Scientist: The target is a MOSC domain-containing protein from Eubacteriales: MWIVQGISKKKDDVWKNHQEIFLQTSKDENISLITSKGYDSLTQDIIKGFCHFKFKANFVIKGIDLEKITINTLLTIGDAVIKITEIEKKCHQQCPAFTKNHSCTLGQQIFFGKVVQEGLVKKGAKVNI

The starting antibody Fv, numbered sequentially along each chain: VH: DVQLQESGPSLVKPSQTLSLTCSVTGDSIQSKHWSWIRKFPGNRLEYMGYVSASGYTKYNPSLKSRISITRDTSKNQYYLDLNSVTTEDTATYYCANGVLFYWGQGTLVTVSA VL: DIVLTQSPATLSVTPGNSVSLSCRASQSIDDNLHWYQQKSHESPRLLIKFANILDSGIPSRFSGSGSGTDFTLSINSVETEDFGMYFCQQFYSSNRTFGGGTKLEIK

Here is the predicted structure of the unmutated complex.
């Protein structure tokens, strides 16, 4: 079962956590999503790259099966629908997490979409394809 | 497979309320969004509105004073009520999923005295 | 409301020839346009989603192109089962709208 575990949105250049947000089709064109595994990696990896410092997720999704997610997948998230526009964030060649003795897989846990149907999304909401 | 089926009266008198049912099989209406659309004589299609997975509704502004979309999750059905109908509401009415990828068969409703 | 203008209203074609159907939006809608076919006494059938993505089970002779305001549905080598109505529909705004349709008929 796929569930919204966390919600964050940028306001006045500051990312804030929310219990719910209302997604709008004309305003929410670049939604960032990360798996629970990727979210843990953001905070718990010892060797940190650019993504660890720069990437912020609008949604943390628990239990999601990434094999079922492709570009143009329609993701029902709470009362909203998101079209997936990008899977897997590409790592920068000069990223500090790509050292000679370390490879970073965080980007494989990141995906992006845009809202195609507006709606309210609460923490704990179901996520479906 | 998700299937949608409209049901209701085929004839409604002016000034009455047009009431239709959409029965959904193959999915829970609580997991997705569900829409109503109508097709007028002359092939004009009009989006009427939707009910969301949580029961939130949004309507075409041209209908907002007359339309109500509701649901009964225990029957896996959602409904259209259109108040104060006139002959101009004669149309084929369709239910569909929220993104309009799957449509029911449609039901013709004639508004006539 | 976002107005979708389809042209031509009627298109006559001999089977085997190719055709293009136009849909123009009154404002930019990016790629948020879908194409439907509707034959007599049938429900609309999704053909193309998001301007250029062929829906599952739709023959490859159908294709879509365009973005912004100008969109085209193309049918290579029209077959007899292709005759009917074609509608475009936008998902850019929450108040979805449809084009007036193009009737594809035998010449």
């Amino acid at each position: 079962m796929w569930i919204v575990q966390g919600i964050s949105k940028k306001k006045d250049d500051v990312w804030k956590n929310h219990q719910e947000i209302f997604l709008q089709t004309s305003k929410d064109e670049n939604i960032s999503l990360i798996t629970s595994k990727g979210y843990d990696s953001l905070t718990q990896d010892i060797i940190k790259g650019f993504c660890h410092f720069k990437f912020k997720a609008n949604f943390v999704i628990k239990g999601i099966d990434l094999e079922k997610i492709t570009i143009n997948t329609l993701l029902t998230i709470g009362d909203a629908v998101i079209k997936i526009t990008e899977i897997e964030k590409k790592c920068h060649q000069q990223c500090p997490a790509f050292t000679k003795n370390h490879s970073c897989t965080l980007g494989q846990q990141i995906f992006f979409g845009k809202v195609v149907q507006e709606g309210l999304v609460k923490k704990g909401a179901k996520v479906n394809i | 497979d998700v299937q949608l089926q409209e049901s209701g009266p085929s004839l409604v008198k002016p000034s009455q309320t047009l009431s239709l049912t959409c029965s959904v099989t193959g999915d829970s209406i609580q997991s997705k969004h569900w829409s109503w659309i109508r097709k007028f004589p002359g092939n004009r299609l009009e989006y009427m509105g939707y009910v969301s997975a949580s029961g939130y509704t949004k309507y075409n502004p041209s209908l907002k004073s007359r339309i109500s979309i509701t649901r009964d999750t225990s029957k896996n059905q959602y409904y259209l009520d259109l108040n104060s109908v006139t002959t101009e509401d004669t149309a084929t009415y369709y239910c569909a999923n929220g993104v309009l990828f799957y449509w029911g068969q449609g039901t013709l409703v004639t508004v006539s005295a | 409301d976002i107005v979708l203008t389809q042209s031509p209203a009627t298109l006559s074609v001999t089977p085997g020839n190719s055709v293009s159907l136009s849909c123009r939006a009154s404002q930019s809608i990016d790629d948020n346009l879908h194409w439907y076919q509707q034959k007599s006494h049938e429900s609309p059938r999704l053909l193309i989603k998001f301007a250029n993505i062929l829906d599952s089970g739709i023959p490859s002779r159908f294709s879509g192109s365009g973005s912004g305001t100008d969109f085209t549905l193309s049918i290579n080598s029209v077959e007899t089962e292709d005759f009917g109505m074609y509608f475009c529909q936008q998902f850019y705004s929450s108040n979805r709208t449809f084009g007036g349709g193009t009737k594809l008929e035998i010449k």

Colleague: Every structure and outcome here comes from computational prediction, and nothing is measured in a lab.

Scientist: What does VH A53Q+G98F do? A53 only grazes target G78 and D79, and G98 grazes target Q117.

Colleague: The modelled interface deteriorates sharply, and the variant has no reliable pose. One or both larger side chains may lack room, but I can't tell which.

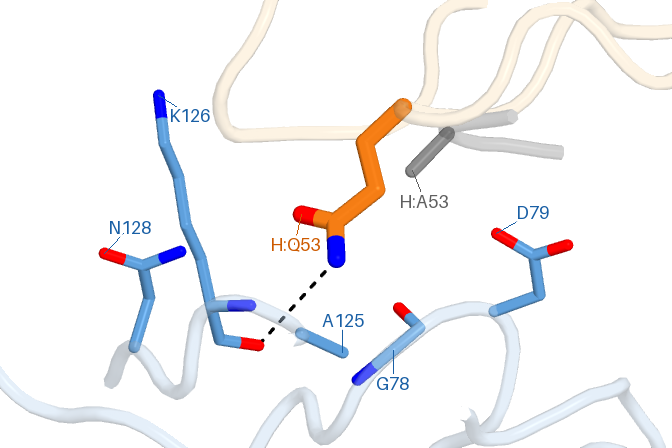
VH A53Q near target G78, D79 and N128, with the old side chain gray, the new one orange and target residues blue. Here and below, any dashes link polar atoms that lie close in one sampled model; a bond that most other predictions lack is treated as absent in the text.

Scientist: How about VH H33S+K58R? H33 rests against target D79 and Q117 and hydrogen-bonds to the D79 backbone. K58 forms a salt bridge with target E118.

Colleague: The predicted effect is positive, making this the best design so far. S33 hydrogen-bonds to Q117, R58 keeps the salt bridge, and VH Y50 gains a hydrogen bond to E118. Serine may relieve crowding and arginine may hold the carboxylate better, though their contributions can't be separated.

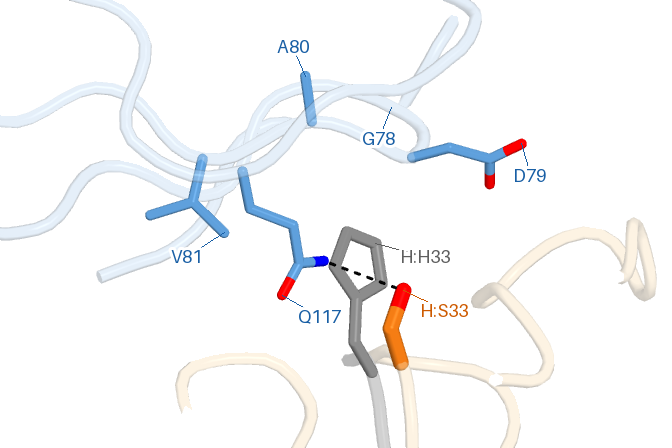
VH H33S with target D79, V81 and Q117.

Scientist: And VH G98N, where the glycine hardly reaches target Q117?

Colleague: The modelled interface improves, so this mutation stays. N98 lies against Q117, and VH Y56 picks up target L120, although the hydrogen bonds from VH S33 to Q117 and VH S52 to target D79 disappear. A modest polar side chain probably fills the space beside the glutamine.

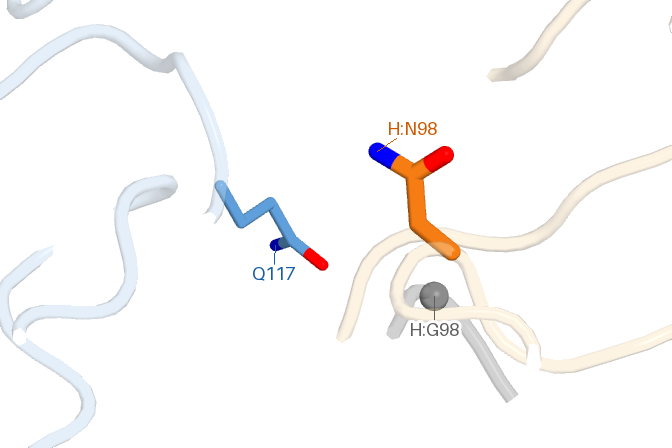
VH G98N beside target Q117.

Scientist: VL F91 sits against target V116, and its backbone hydrogen-bonds to target T25. What happens with F91W?

Colleague: The predicted effect is strongly negative. Tryptophan contacts V116 and Q117, but the T25 bond is gone, and VH Y50 loses target E118. The larger ring seems to shift the whole binder.

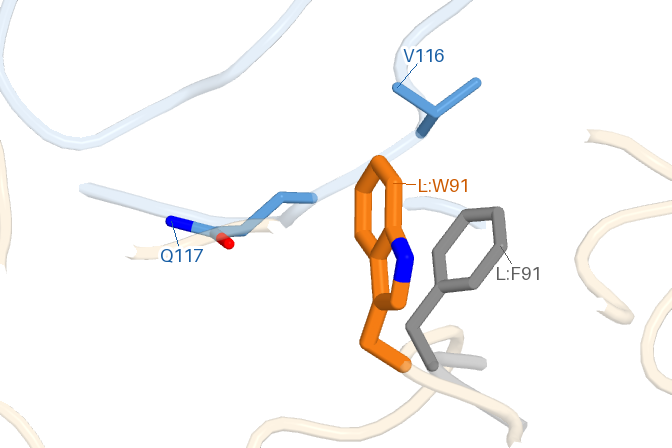
VL F91W with target V116 and Q117, the old binder overlaid on the new pose.

Scientist: What about VH Y56R+VL N32F? Y56 touches target F22, D79 and L120, bonding to the L120 backbone, and N32 hydrogen-bonds to target K114.

Colleague: The modelled interface holds about level, so neither mutation is kept. R56 forms a salt bridge with D79 but approaches the positive K122 of the target. F32 trades a hydrogen bond for packing against target T25, K114 and V116. Gains and losses may cancel.

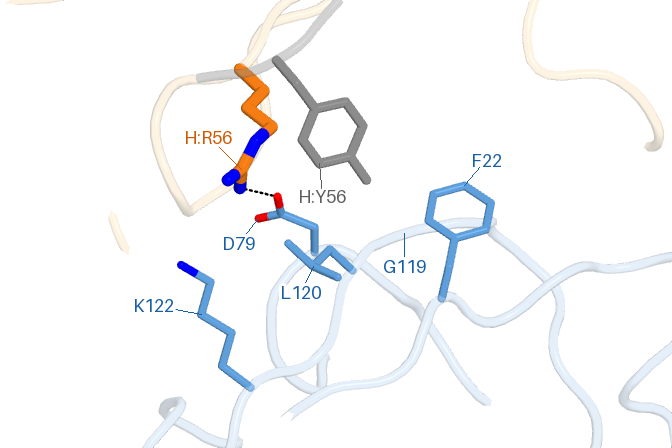
VH Y56R among target F22, D79, L120 and K122.

Scientist: VL D30 just brushes target K114. How does D30S fare?

Colleague: Its predicted effect is positive, and it joins the best design so far. Serine makes only faint contact with target E29 and K114. In the starting design the aspartate lies near E29, so the likely benefit is less repulsion between negative charges.

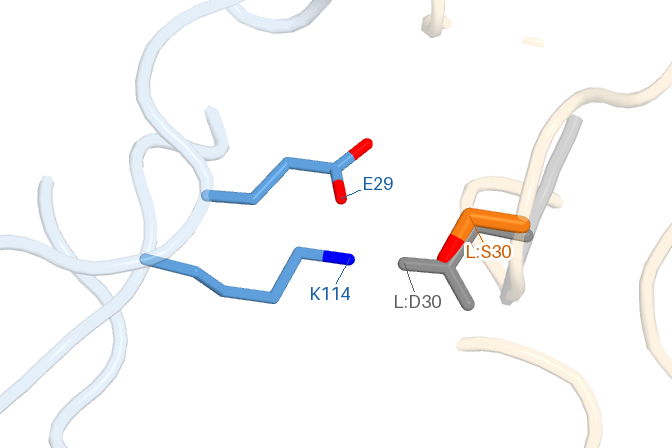
VL D30S with target E29 and K114.

Scientist: Take VH S52A+V99L. S52 rests on target D79. V99 contacts target V81 and Q117, with its backbone hydrogen-bonded to Q117.

Colleague: The modelled interface improves, and both mutations carry forward. The new residues keep the same partners. VL S30 gains a hydrogen bond to target K114, while VH Y56 lets go of target D79 and L120. Leucine may fit V81 more snugly, and the serine hydroxyl had already lost its bond to D79, but the contacts don't single out a cause.

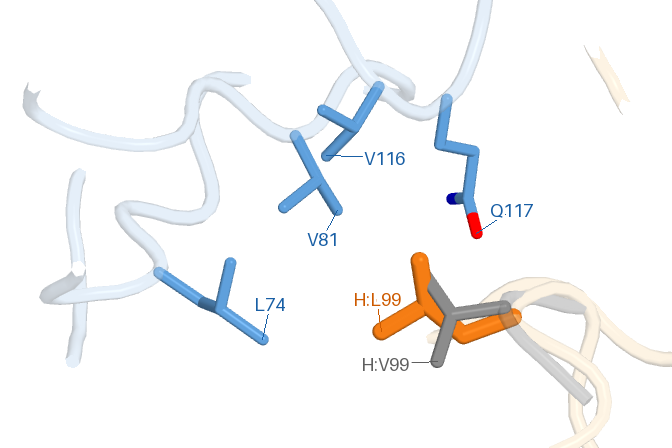
VH V99L with target L74, V81, V116 and Q117.

Scientist: What comes of VL N32D+F91I? N32 hydrogen-bonds to target K114, while F91 has its contacts with target T25 and V116.

Colleague: Together they have a negative predicted effect. D32 makes a salt bridge with K114 and I91 still meets V116, but the T25 bond is lost, as are hydrogen bonds from VL Y92 to target S26. The charge pair may not make up for a disturbed loop, though neither mutation is isolated.

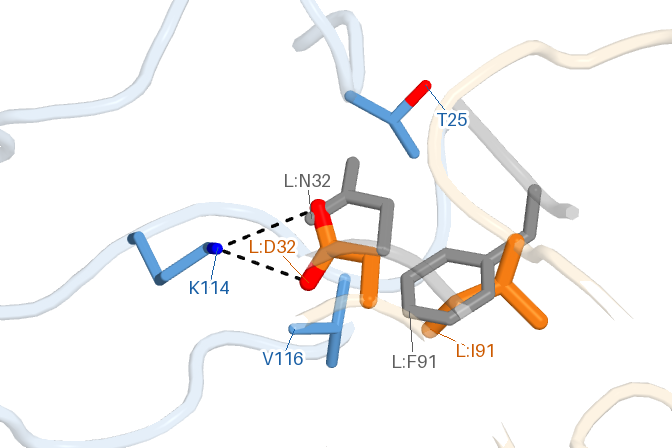
VL N32D+F91I with target T25, K114 and V116.

Scientist: And VL Y92P? The tyrosine lies against target S26 and hydrogen-bonds to it through both backbone and side chain. Its backbone also bonds to target T25.

Colleague: The modelled interface deteriorates greatly. Proline touches T25 and V116 but keeps none of those bonds, and VH Y50 loses target E118. Lacking both a backbone NH and a hydroxyl, and restricting the loop's shape, proline probably can't pair with this stretch of the target.

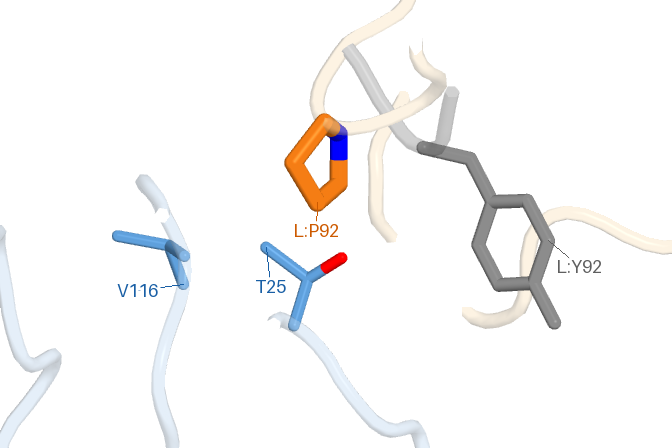
VL Y92P with target T25 and V116, the old binder overlaid on the new pose.

Scientist: VL F50 nestles against target L74, K83 and V116. What does F50L give?

Colleague: A large negative predicted effect. Leucine touches the same residues, so its own contacts don't explain the drop. Elsewhere, VH Y50 and R58 stop packing against target E118, and VH L99 loses its bond to target Q117. A broad, flat ring may seat the binder better on this patch.

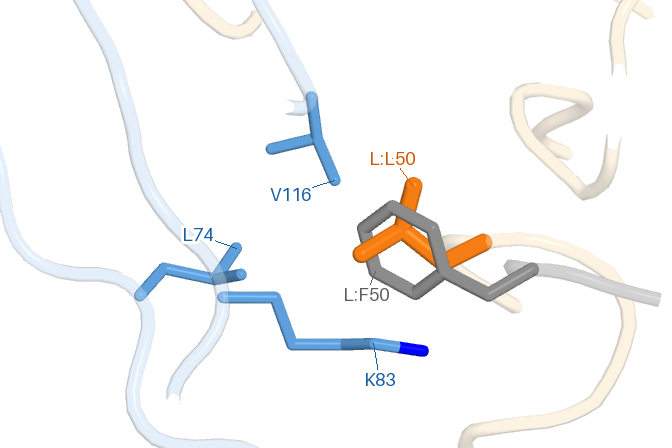
VL F50L with target L74, K83 and V116.

Scientist: Suppose that mutation is paired, as VH S54D+VL F50L. S54 hydrogen-bonds to target D79 through its backbone and hydroxyl, and F50 covers the patch you just described.

Colleague: Here the modelled interface deteriorates severely, leaving no trustworthy pose. An aspartate facing D79 would be expected to repel it, but F50L is already costly alone, so the share due to S54D is uncertain.

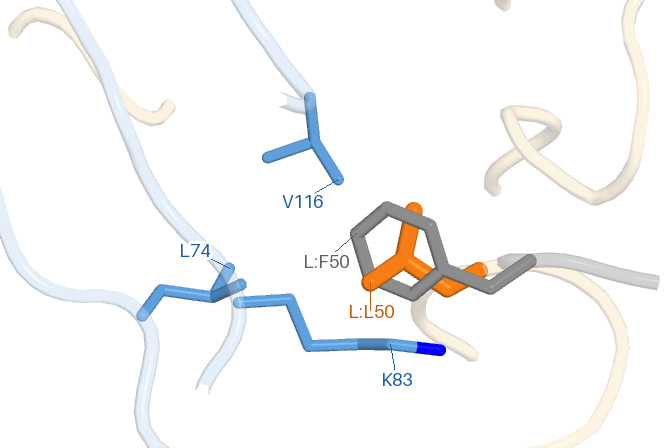
VL F50L, one mutation of this pair, with target L74, K83 and V116.

Scientist: What about VL F91L, again replacing the residue that meets target T25 and V116?

Colleague: The predicted effect is negative. Leucine scarcely reaches either one, VL Y92 loses hydrogen bonds to target S26, and VL N32 loses its bond to target K114. Tryptophan, isoleucine and leucine all give up the T25 bond, which suggests that phenylalanine's particular shape positions this loop.

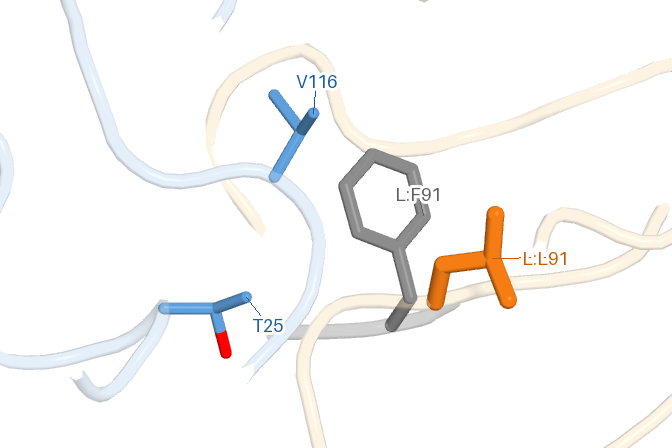
VL F91L beside target T25 and V116.

Scientist: How does VH S33Q+L99Y turn out? S33 only skims target D79 and Q117, while L99 contacts target V81 and Q117 and bonds to Q117 through its backbone.

Colleague: The modelled interface deteriorates markedly. Q33 hydrogen-bonds to Q117 and the D79 backbone, and Y99 contacts target L74 and V81 and bonds to target T76. Yet position 99 loses Q117, VH Y50 loses target E118, and VH Y56 loses target F22. The added bulk at one or both positions may displace the binder, outweighing the new bonds.

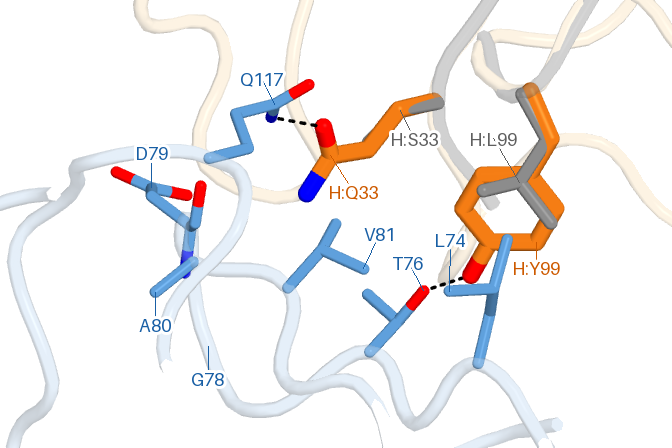
VH S33Q+L99Y with target L74, T76, D79, V81 and Q117, the old binder overlaid on the new pose.

Scientist: VH R58 lies against target E118 and forms a salt bridge with it. What does R58E do?

Colleague: Its predicted effect is very negative. The salt bridge gives way to neighbouring negative charges, and VH Y50 also loses E118. Since lysine and arginine both pair with this glutamate, repulsion is the likely cause.

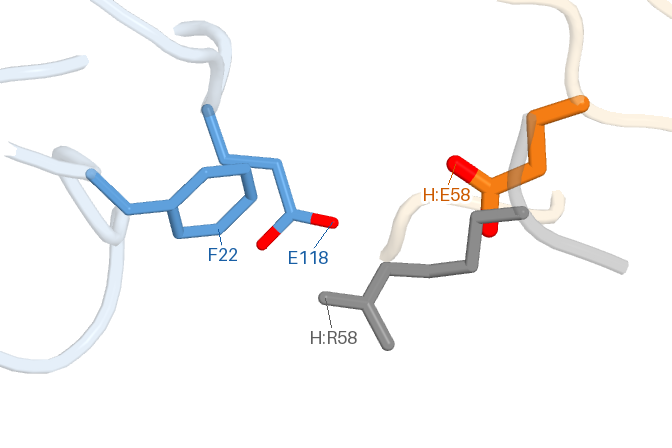
VH R58E with target F22 and E118.

Scientist: And VH S54N, at the serine whose backbone and hydroxyl both bond to target D79?

Colleague: The modelled interface deteriorates drastically, with no dependable pose to inspect. Asparagine is neutral and can donate hydrogen bonds, so I infer that serine's small size and geometry matter here. That would also fit the variant containing S54D.

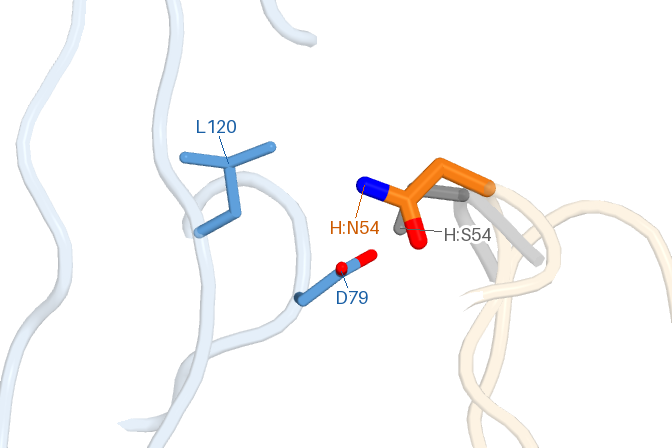
VH S54N with target D79 and L120, the variant overlaid on the earlier design's pose.

Scientist: What about VH Y56L+F101A? Y56 now rests on target F22, and F101 on target L74.

Colleague: The pair has a strongly negative predicted effect. L56 leaves F22 and only grazes target D79 and L120, while A101 makes no lasting contact with the target. Losing aromatic packing is a plausible reason, but I can't divide it between the mutations.

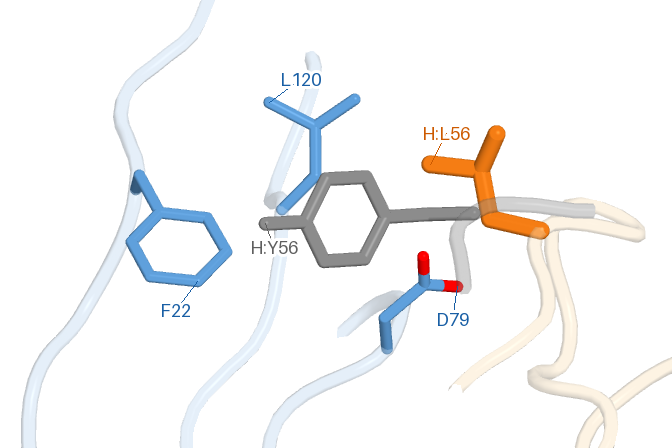
VH Y56L with target F22, D79 and L120.

Scientist: Which design is best overall?

Colleague: The one carrying VH H33S+S52A+K58R+G98N+V99L and VL D30S. Its modelled interface is confidently predicted and greatly improved over the start: VH: DVQLQESGPSLVKPSQTLSLTCSVTGDSIQSKSWSWIRKFPGNRLEYMGYVAASGYTRYNPSLKSRISITRDTSKNQYYLDLNSVTTEDTATYYCANNLLFYWGQGTLVTVSA VL: DIVLTQSPATLSVTPGNSVSLSCRASQSISDNLHWYQQKSHESPRLLIKFANILDSGIPSRFSGSGSGTDFTLSINSVETEDFGMYFCQQFYSSNRTFGGGTKLEIK

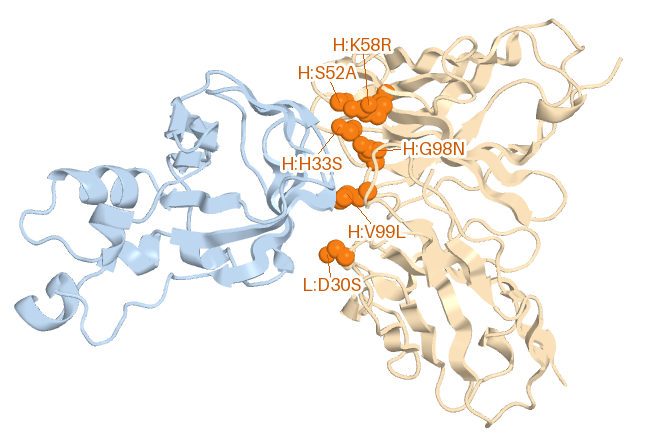
The final complex, with the target pale blue, the binder pale orange and side chains that differ from the start as orange spheres.

Scientist: So what does this target want from a binder?

Colleague: The predictions favor phenylalanines at VL 50 and 91 over the target's hydrophobic L74 and V116, with VL Y92 hydrogen-bonded to target T25 and S26. The target's acidic residues call for a small serine at VH 54 against D79, and a positive side chain at VH 58 against E118, supported by VH Y50. Target Q117 is well served by asparagine at VH 98. Polar or acidic VL S30, D31 and N32 surround target K114, with position 30 better left neutral near target E29.

Small residues at VH 33 and 52, leucine at VH 99 and the aromatics at VH 56 and 101 also appear suitable, though that evidence comes from paired mutations. The predictions argue against negative charge facing E118 and probably D79, proline at VL 92, a longer side chain at VH 54, and swapping the VL phenylalanines for aliphatic residues or, at 91, tryptophan.